Engineer: How does a binder grip a largely helical surface where alanines and leucines lie beside charged groups that are costly to bury? That is the problem at this site on a YciI family protein from Corynebacterium massiliense.

The target sequence is: MTYFVVSYSYRADNPRLDALLSQHDAYVRELASAGHIVAAGPLTDSAGGTLIIVKLPADTSAADTPAGVLELLADDPLIKAGVVTQRCVRRWEPAQL

The starting nanobody is: QVQLQESGGGLVQAGGSLRLSCAASGRTSDIGVIGWFRQAPGKEREFVATVLWSTGDTVYADFVKGRFTLSRDNAKNMVYLQMNSLKPEDTAVYYCGALLSKRYYNRPRFKFYWGQGTQVTVSS

Here is the predicted structure of the unmutated complex.
Amino acid sequence: MTYFVVSYSYRADNPRLDALLSQHDAYVRELASAGHIVAAGPLTDSAGGTLIIVKLPADTSAADTPAGVLELLADDPLIKAGVVTQRCVRRWEPAQL
Amino acid sequence: QVQLQESGGGLVQAGGSLRLSCAASGRTSDIGVIGWFRQAPGKEREFVATVLWSTGDTVYADFVKGRFTLSRDNAKNMVYLQMNSLKPEDTAVYYCGALLSKRYYNRPRFKFYWGQGTQVTVSS
């Protein structure tokens, strides 16, 4: 498995943000059921945003890169609504706990 | 099936610019993301930049740091990589790659297609 930390920043002035966050949560739960999400949730400091921990198969294709993450999250209601202003995708090596 | 053809590589001096082009043909409606990867001699292939075909949403590797700009022309099935402020460490074969959109309830299946590559050489 290849792991990624994904963070979104979004437009605070969108009046539909709460509804979009609810739709996003449903989308993330669906991906988690498919085995692609380790954890996800809001960033609660003043900068805000959301964090998503993604896992992809460590396959020989380029799918285990930010390209695969972008495709996995392509139908995220937050992305489709255009409210995400910045997105970071960083490869992550989880420690065994 | 999707076919990808790169062009625009060449030799350039450090600080120079190149524009890479990728022509997509075949079942282009199946493309989820499309973009650029590179492989230098003796190194692993690495991600450079991709765009979500449907929305134009992009993601770049950290080393790009604003030097490269990815754009698309969906009417012509073209993707471009404008590379500015080139450095010798950017020397590599650049590949256009497309990841097909195939996400369904019984697990996504990622199908990736590659072009033949175009050489970029940056001299100091």

Analyst: All structures and outcomes here come from a prediction model, and real binding may differ. Numbering is sequential along each chain, with no antibody scheme. The nanobody's framework and three binding loops, CDR1 to CDR3, meet the target helix bearing A67, L70 and E71 and the loop bearing A62 and A63. Each nanobody mutant is compared with the baseline, the best design so far.

Engineer: In CDR1, V33 rests against target A67, L70 and E71. In CDR3, L99 contacts E71 and K102 grazes it. How does V33I, L99A and K102S together compare with the baseline?

Analyst: Its predicted affinity falls far short, with no reliable pose from which to read contacts. Crowding at 33 or lost contact at 99 or 102 could be responsible.

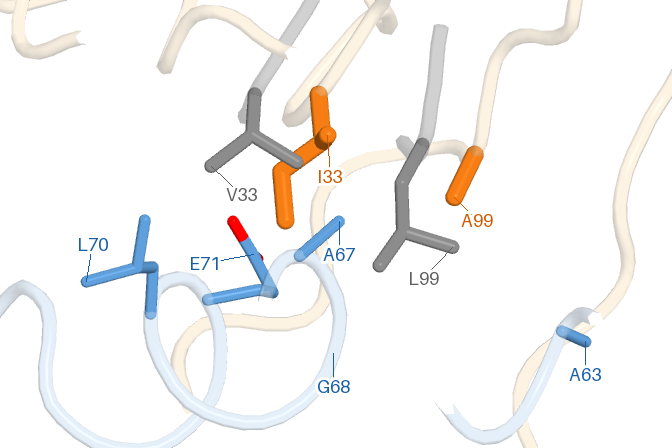
V33I and L99A near target A67, L70 and E71, with old side chains gray, new ones orange and target residues blue. The close-ups each come from a single predicted structure, whose polar contacts are dashed; the description keeps to bonds found in a majority of the models.

Engineer: In CDR3, R103 forms a salt bridge with target D75, and F112 covers target A62 and A63. Does R103Y with F112N retain less affinity?

Analyst: Yes, far less is predicted, and its placement is uncertain. Tyrosine cannot keep the charge pair, and polar asparagine may suit the alanines poorly.

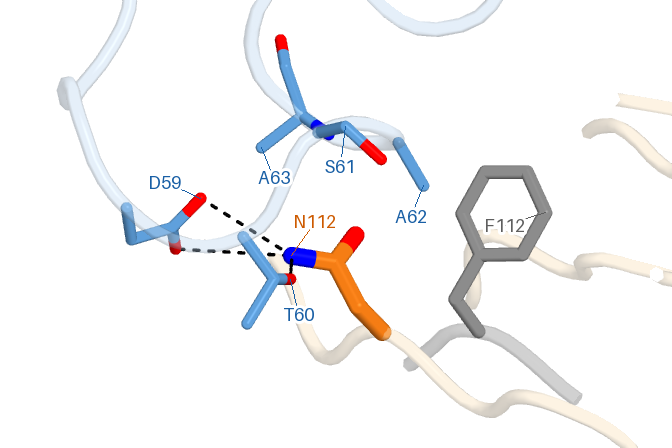
F112N beside target S61, A62 and A63.

Engineer: CDR3's S101 only brushes target E71. Is the effect of S101K, with F112L over the target's alanine pair, positive, negative or null?

Analyst: Strongly negative for predicted affinity. No dependable complex emerges to explain it, and neither mutation can be singled out.

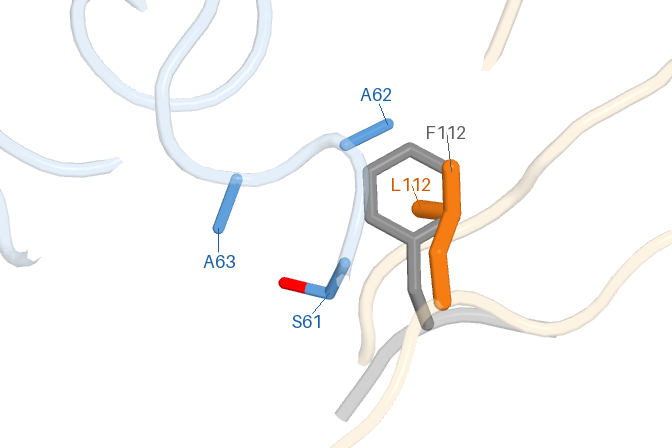
F112L overlaid on the earlier pose, near target A62 and A63.

Engineer: CDR3's P108 lies against target H36, and F110 against target A63. What is expected from P108N and F110L, plus S101T beside target E71?

Analyst: They are expected to diminish binding greatly, leaving no clear pose. Leucine may cover less surface than the ring at 110, though the other mutations could contribute.

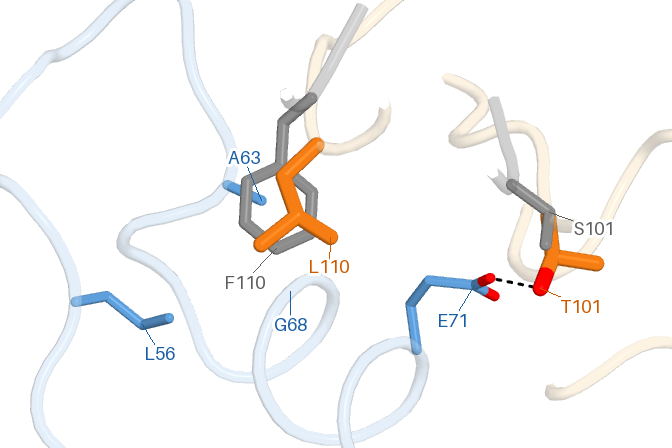
F110L and S101T with target L56, A63, G68 and E71.

Engineer: CDR2's D57 pairs with target R87. Does D57N favour or disfavour binding when joined by L99I at target E71 and F112A at the alanine pair?

Analyst: The combination heavily disfavours modelled binding, and its contacts are unresolved. Neutralising 57 removes a charge pair, while alanine at 112 may be too short to pack.

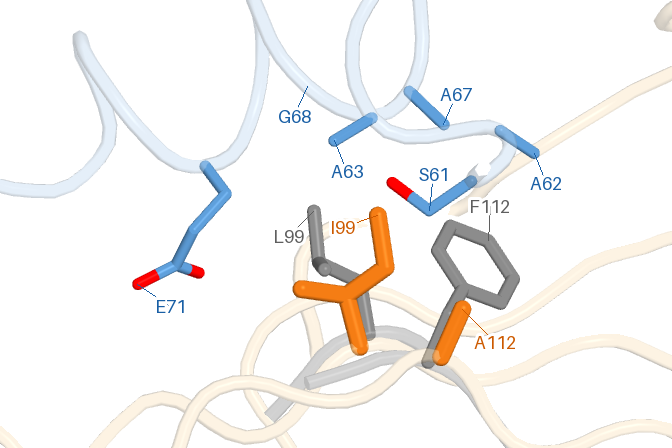
L99I and F112A on the earlier pose, near target A62, A63, A67 and E71.

Engineer: CDR2's L52 sits on target L70 and A74, while CDR1's G32, like S101, skims target E71. Would G32S, L52K and S101N leave binding unaffected?

Analyst: No, predicted binding drops sharply, without a settled pose. One plausible cost is placing lysine's charge on a nonpolar patch.

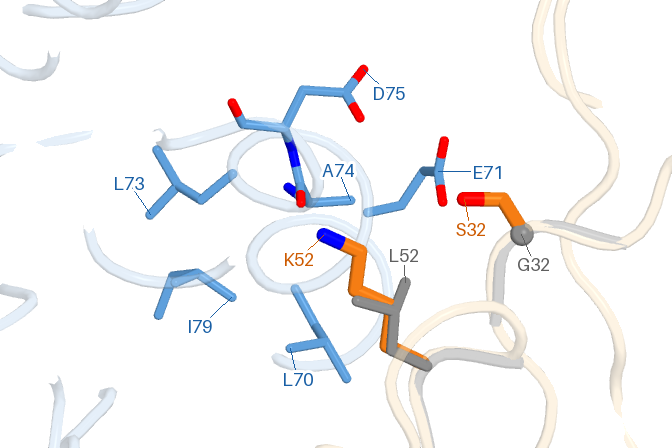
L52K and G32S on the earlier pose, near target L70, E71 and A74.

Engineer: V33 and L99 both lean on the target helix at E71. How does V33Y with L99I compare with the baseline?

Analyst: It falls well below in computed affinity and cannot be placed reliably. Tyrosine is probably too bulky for the space valine fills.

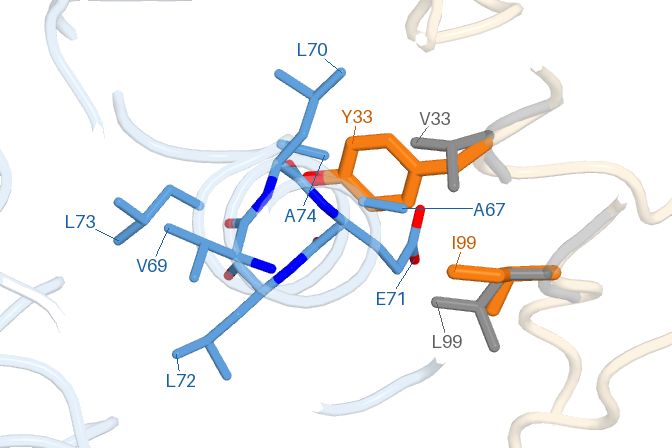
V33Y and L99I on the earlier pose, near target A67, L70 and E71.

Engineer: CDR2's V59 touches target P66, L70 and V89, next to D57's bridge to target R87. Does D57N with V59W retain less affinity?

Analyst: Yes, much less in the prediction, with no trustworthy geometry. Tryptophan may crowd the patch just as asparagine gives up the charge attraction.

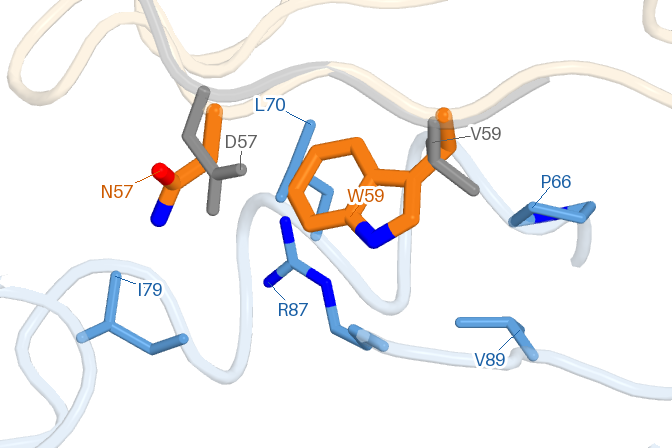
V59W and D57N on the earlier pose, near target P66, L70, R87 and V89.

Engineer: L52R, D57L and L99R replace side chains meeting target L70 and A74, R87, and E71, respectively. Is the effect positive, negative or null?

Analyst: Negative for predicted affinity, by a wide margin, and the pose is undefined. Two nonpolar contacts become charged and a charged one becomes nonpolar, possibly mismatching all three.

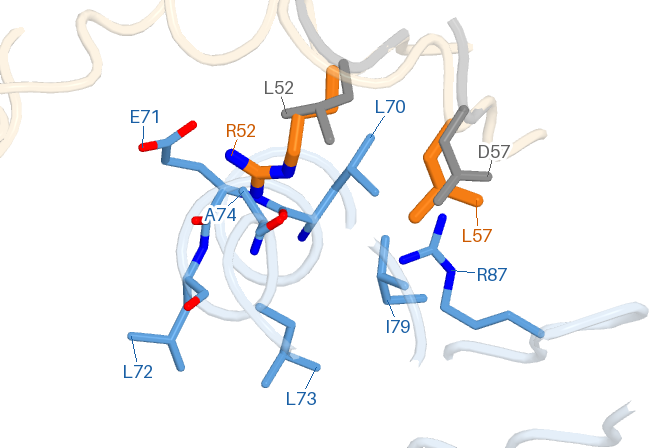
L52R and D57L on the earlier pose, near target L70, A74 and R87.

Engineer: What is expected from L99R with R103V, where leucine meets target E71 and arginine pairs with target D75?

Analyst: Binding is expected to weaken greatly. No credible pose shows the new arginine pairing with E71, and losing the D75 bridge may add a cost.

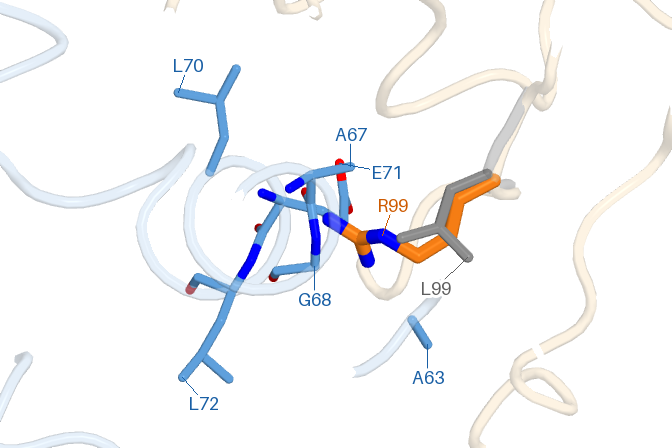
L99R on the earlier pose, near target A67, G68 and E71.

Engineer: CDR2's V51 has only glancing contact with target L70, as S101 does with target E71. Does V51L with S101G favour binding?

Analyst: It strongly disfavours predicted binding and yields no firm placement. Such marginal contacts do not explain that, although altered loop shape or flexibility might.

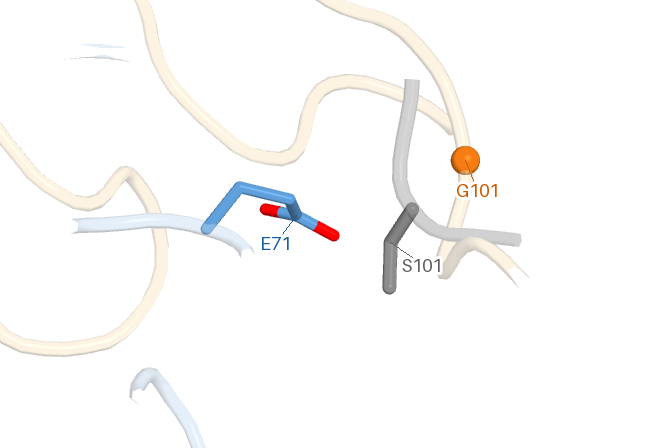
S101G beside target E71.

Engineer: Would V51A, at that light contact with target L70, and L99I, against target E71, leave binding unaffected?

Analyst: Yes, essentially unaffected in the model, so neither is carried forward. A51 still grazes L70, while I99 keeps E71 and adds target A67. Nanobody F110 gains target G68 and E71, but framework F37 loses target T65. These shifts may offset each other.

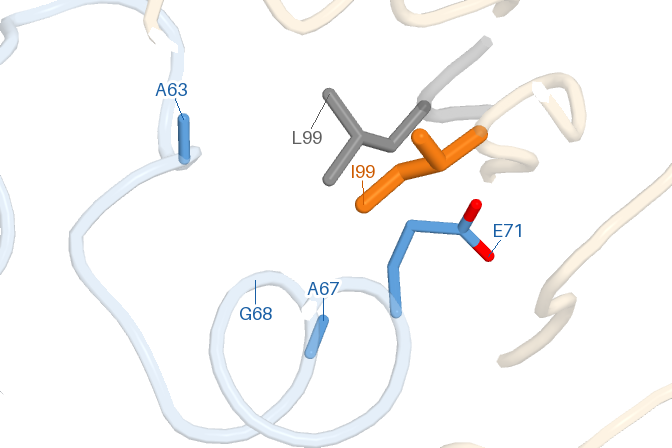
L99I among target A63, A67, G68 and E71.

Engineer: F110 and F112 share target A63, and F112 also covers A62. How does F110S with F112W compare with the baseline?

Analyst: It trails far behind in predicted affinity, with no convincing complex. Serine sacrifices nonpolar surface, and tryptophan may be oversized beside the target loop.

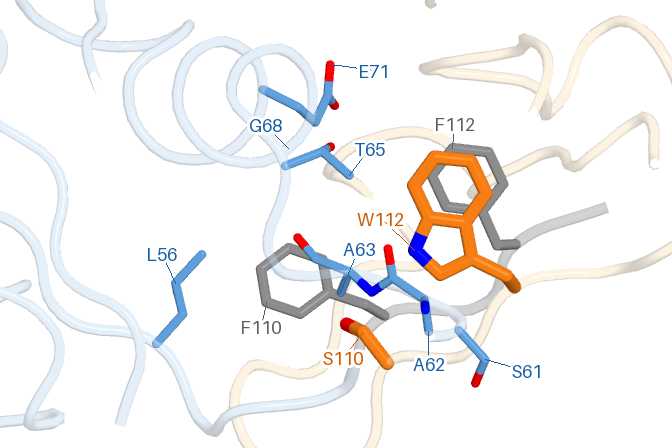
F112W and F110S near target L56, A62, A63 and G68.

Engineer: CDR3's Y105 has no consistent target partner. Does Y105L, with F112Y at the alanine pair, retain less affinity?

Analyst: Yes, far less is expected, and no contacts can be assigned. The added hydroxyl at 112 may fit badly, or Y105 may support the loop's shape.

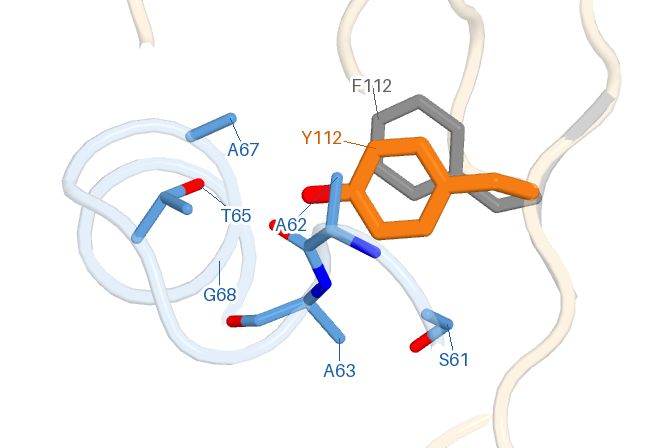
F112Y on the earlier pose, near target A62, A63 and T65.

Engineer: G32R replaces the glycine skimming target E71, and Y105H replaces that unpartnered tyrosine. Positive, negative or null?

Analyst: Strongly negative for modelled affinity, with the pose in doubt. Despite the nearby acid, arginine may not fit where glycine does, but its effect is inseparable from that of Y105H.

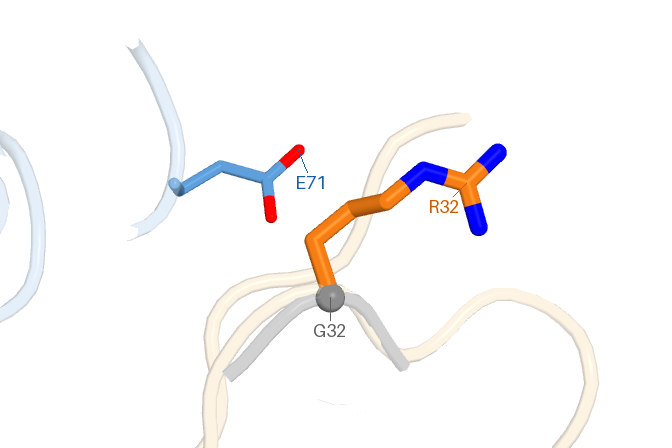
G32R on the earlier pose, beside target E71.

Engineer: What is expected from L99I with F112V, where leucine contacts target E71 and phenylalanine covers target A62 and A63?

Analyst: They are expected to enhance binding, and this mutant becomes the baseline. I99 reaches target A63, A67 and E71, while V112 only brushes the alanine pair. Nanobody D57 and V59 gain packing against target R87. Compact branched side chains may let the whole face settle better. L99I brings no predicted gain alongside V51A, which hints at a role for valine, but neither mutation appears alone.

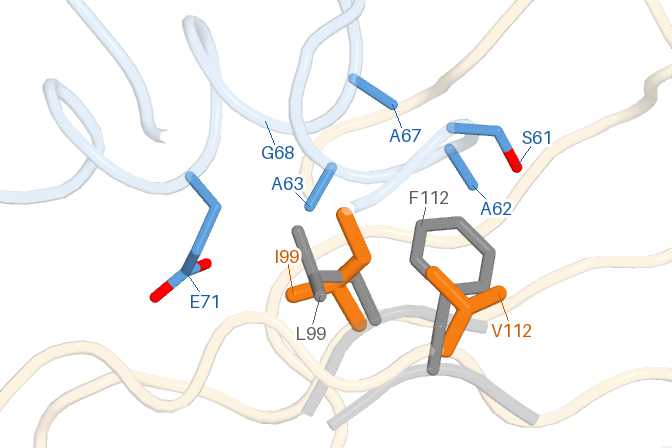
L99I and F112V near target A62, A63, A67 and E71.

Engineer: In this baseline's CDR3, S101 grazes target E71, P108 now scarcely reaches target H36, and R109 has no lasting target contact. Do S101K, P108G and R109D together favour or disfavour binding?

Analyst: They favour predicted binding, and all are kept. K101 still only grazes E71, and neither G108 nor D109 holds a target contact. Nanobody F110 gains packing against E71, while I99 loses target A63. Direct contacts explain little, so the loop may be rearranging. S101K also occurs in the earlier losing mutant with F112L, a reminder that a combined result cannot condemn each member.

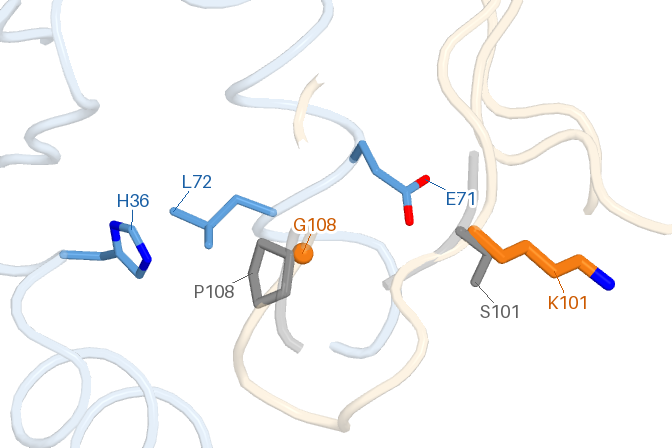
P108G and S101K near target H36, E71 and L72.

Engineer: Which design is best overall?

Analyst: That mutant, carrying L99I, S101K, P108G, R109D and F112V. It is predicted to bind far better than the start, with a confidently modelled interface.

Its sequence is: QVQLQESGGGLVQAGGSLRLSCAASGRTSDIGVIGWFRQAPGKEREFVATVLWSTGDTVYADFVKGRFTLSRDNAKNMVYLQMNSLKPEDTAVYYCGAILKKRYYNRGDFKVYWGQGTQVTVSS

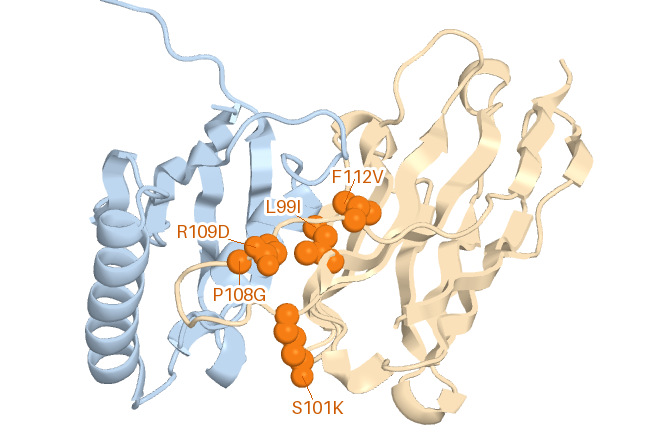
The final complex, with the target pale blue, the binder pale orange and side chains differing from the start as orange spheres.

Engineer: What does this target want from a binder?

Analyst: The predictions favour modest, mostly nonpolar side chains along the target helix: nanobody V33, T50, L52, V59 and I99 together cover A67, L70, E71 and A74. Framework aromatics F37, F47 and W114 cover target A62, T65 and P66, while compact V112 meets A63. The ring of F110 spans target L56, G68, E71 and L72.

Around this core, they favour complementary charges, with nanobody D57 pairing with target R87 and K102 with target D75, originally R103's partner. K102 also hydrogen bonds with target E71. Nanobody Y105 lies against target Y27, E30 and D75, and N106 against E30 and A34, though no single mutation accounts for these contacts.

The predictions argue against large aromatics at 33 or 59, positive charge at 52 or 99, neutralising 57, and removing the ring at 110. At 112, valine is the only replacement found in an improved mutant. Because every mutant combines mutations, these preferences remain inferences.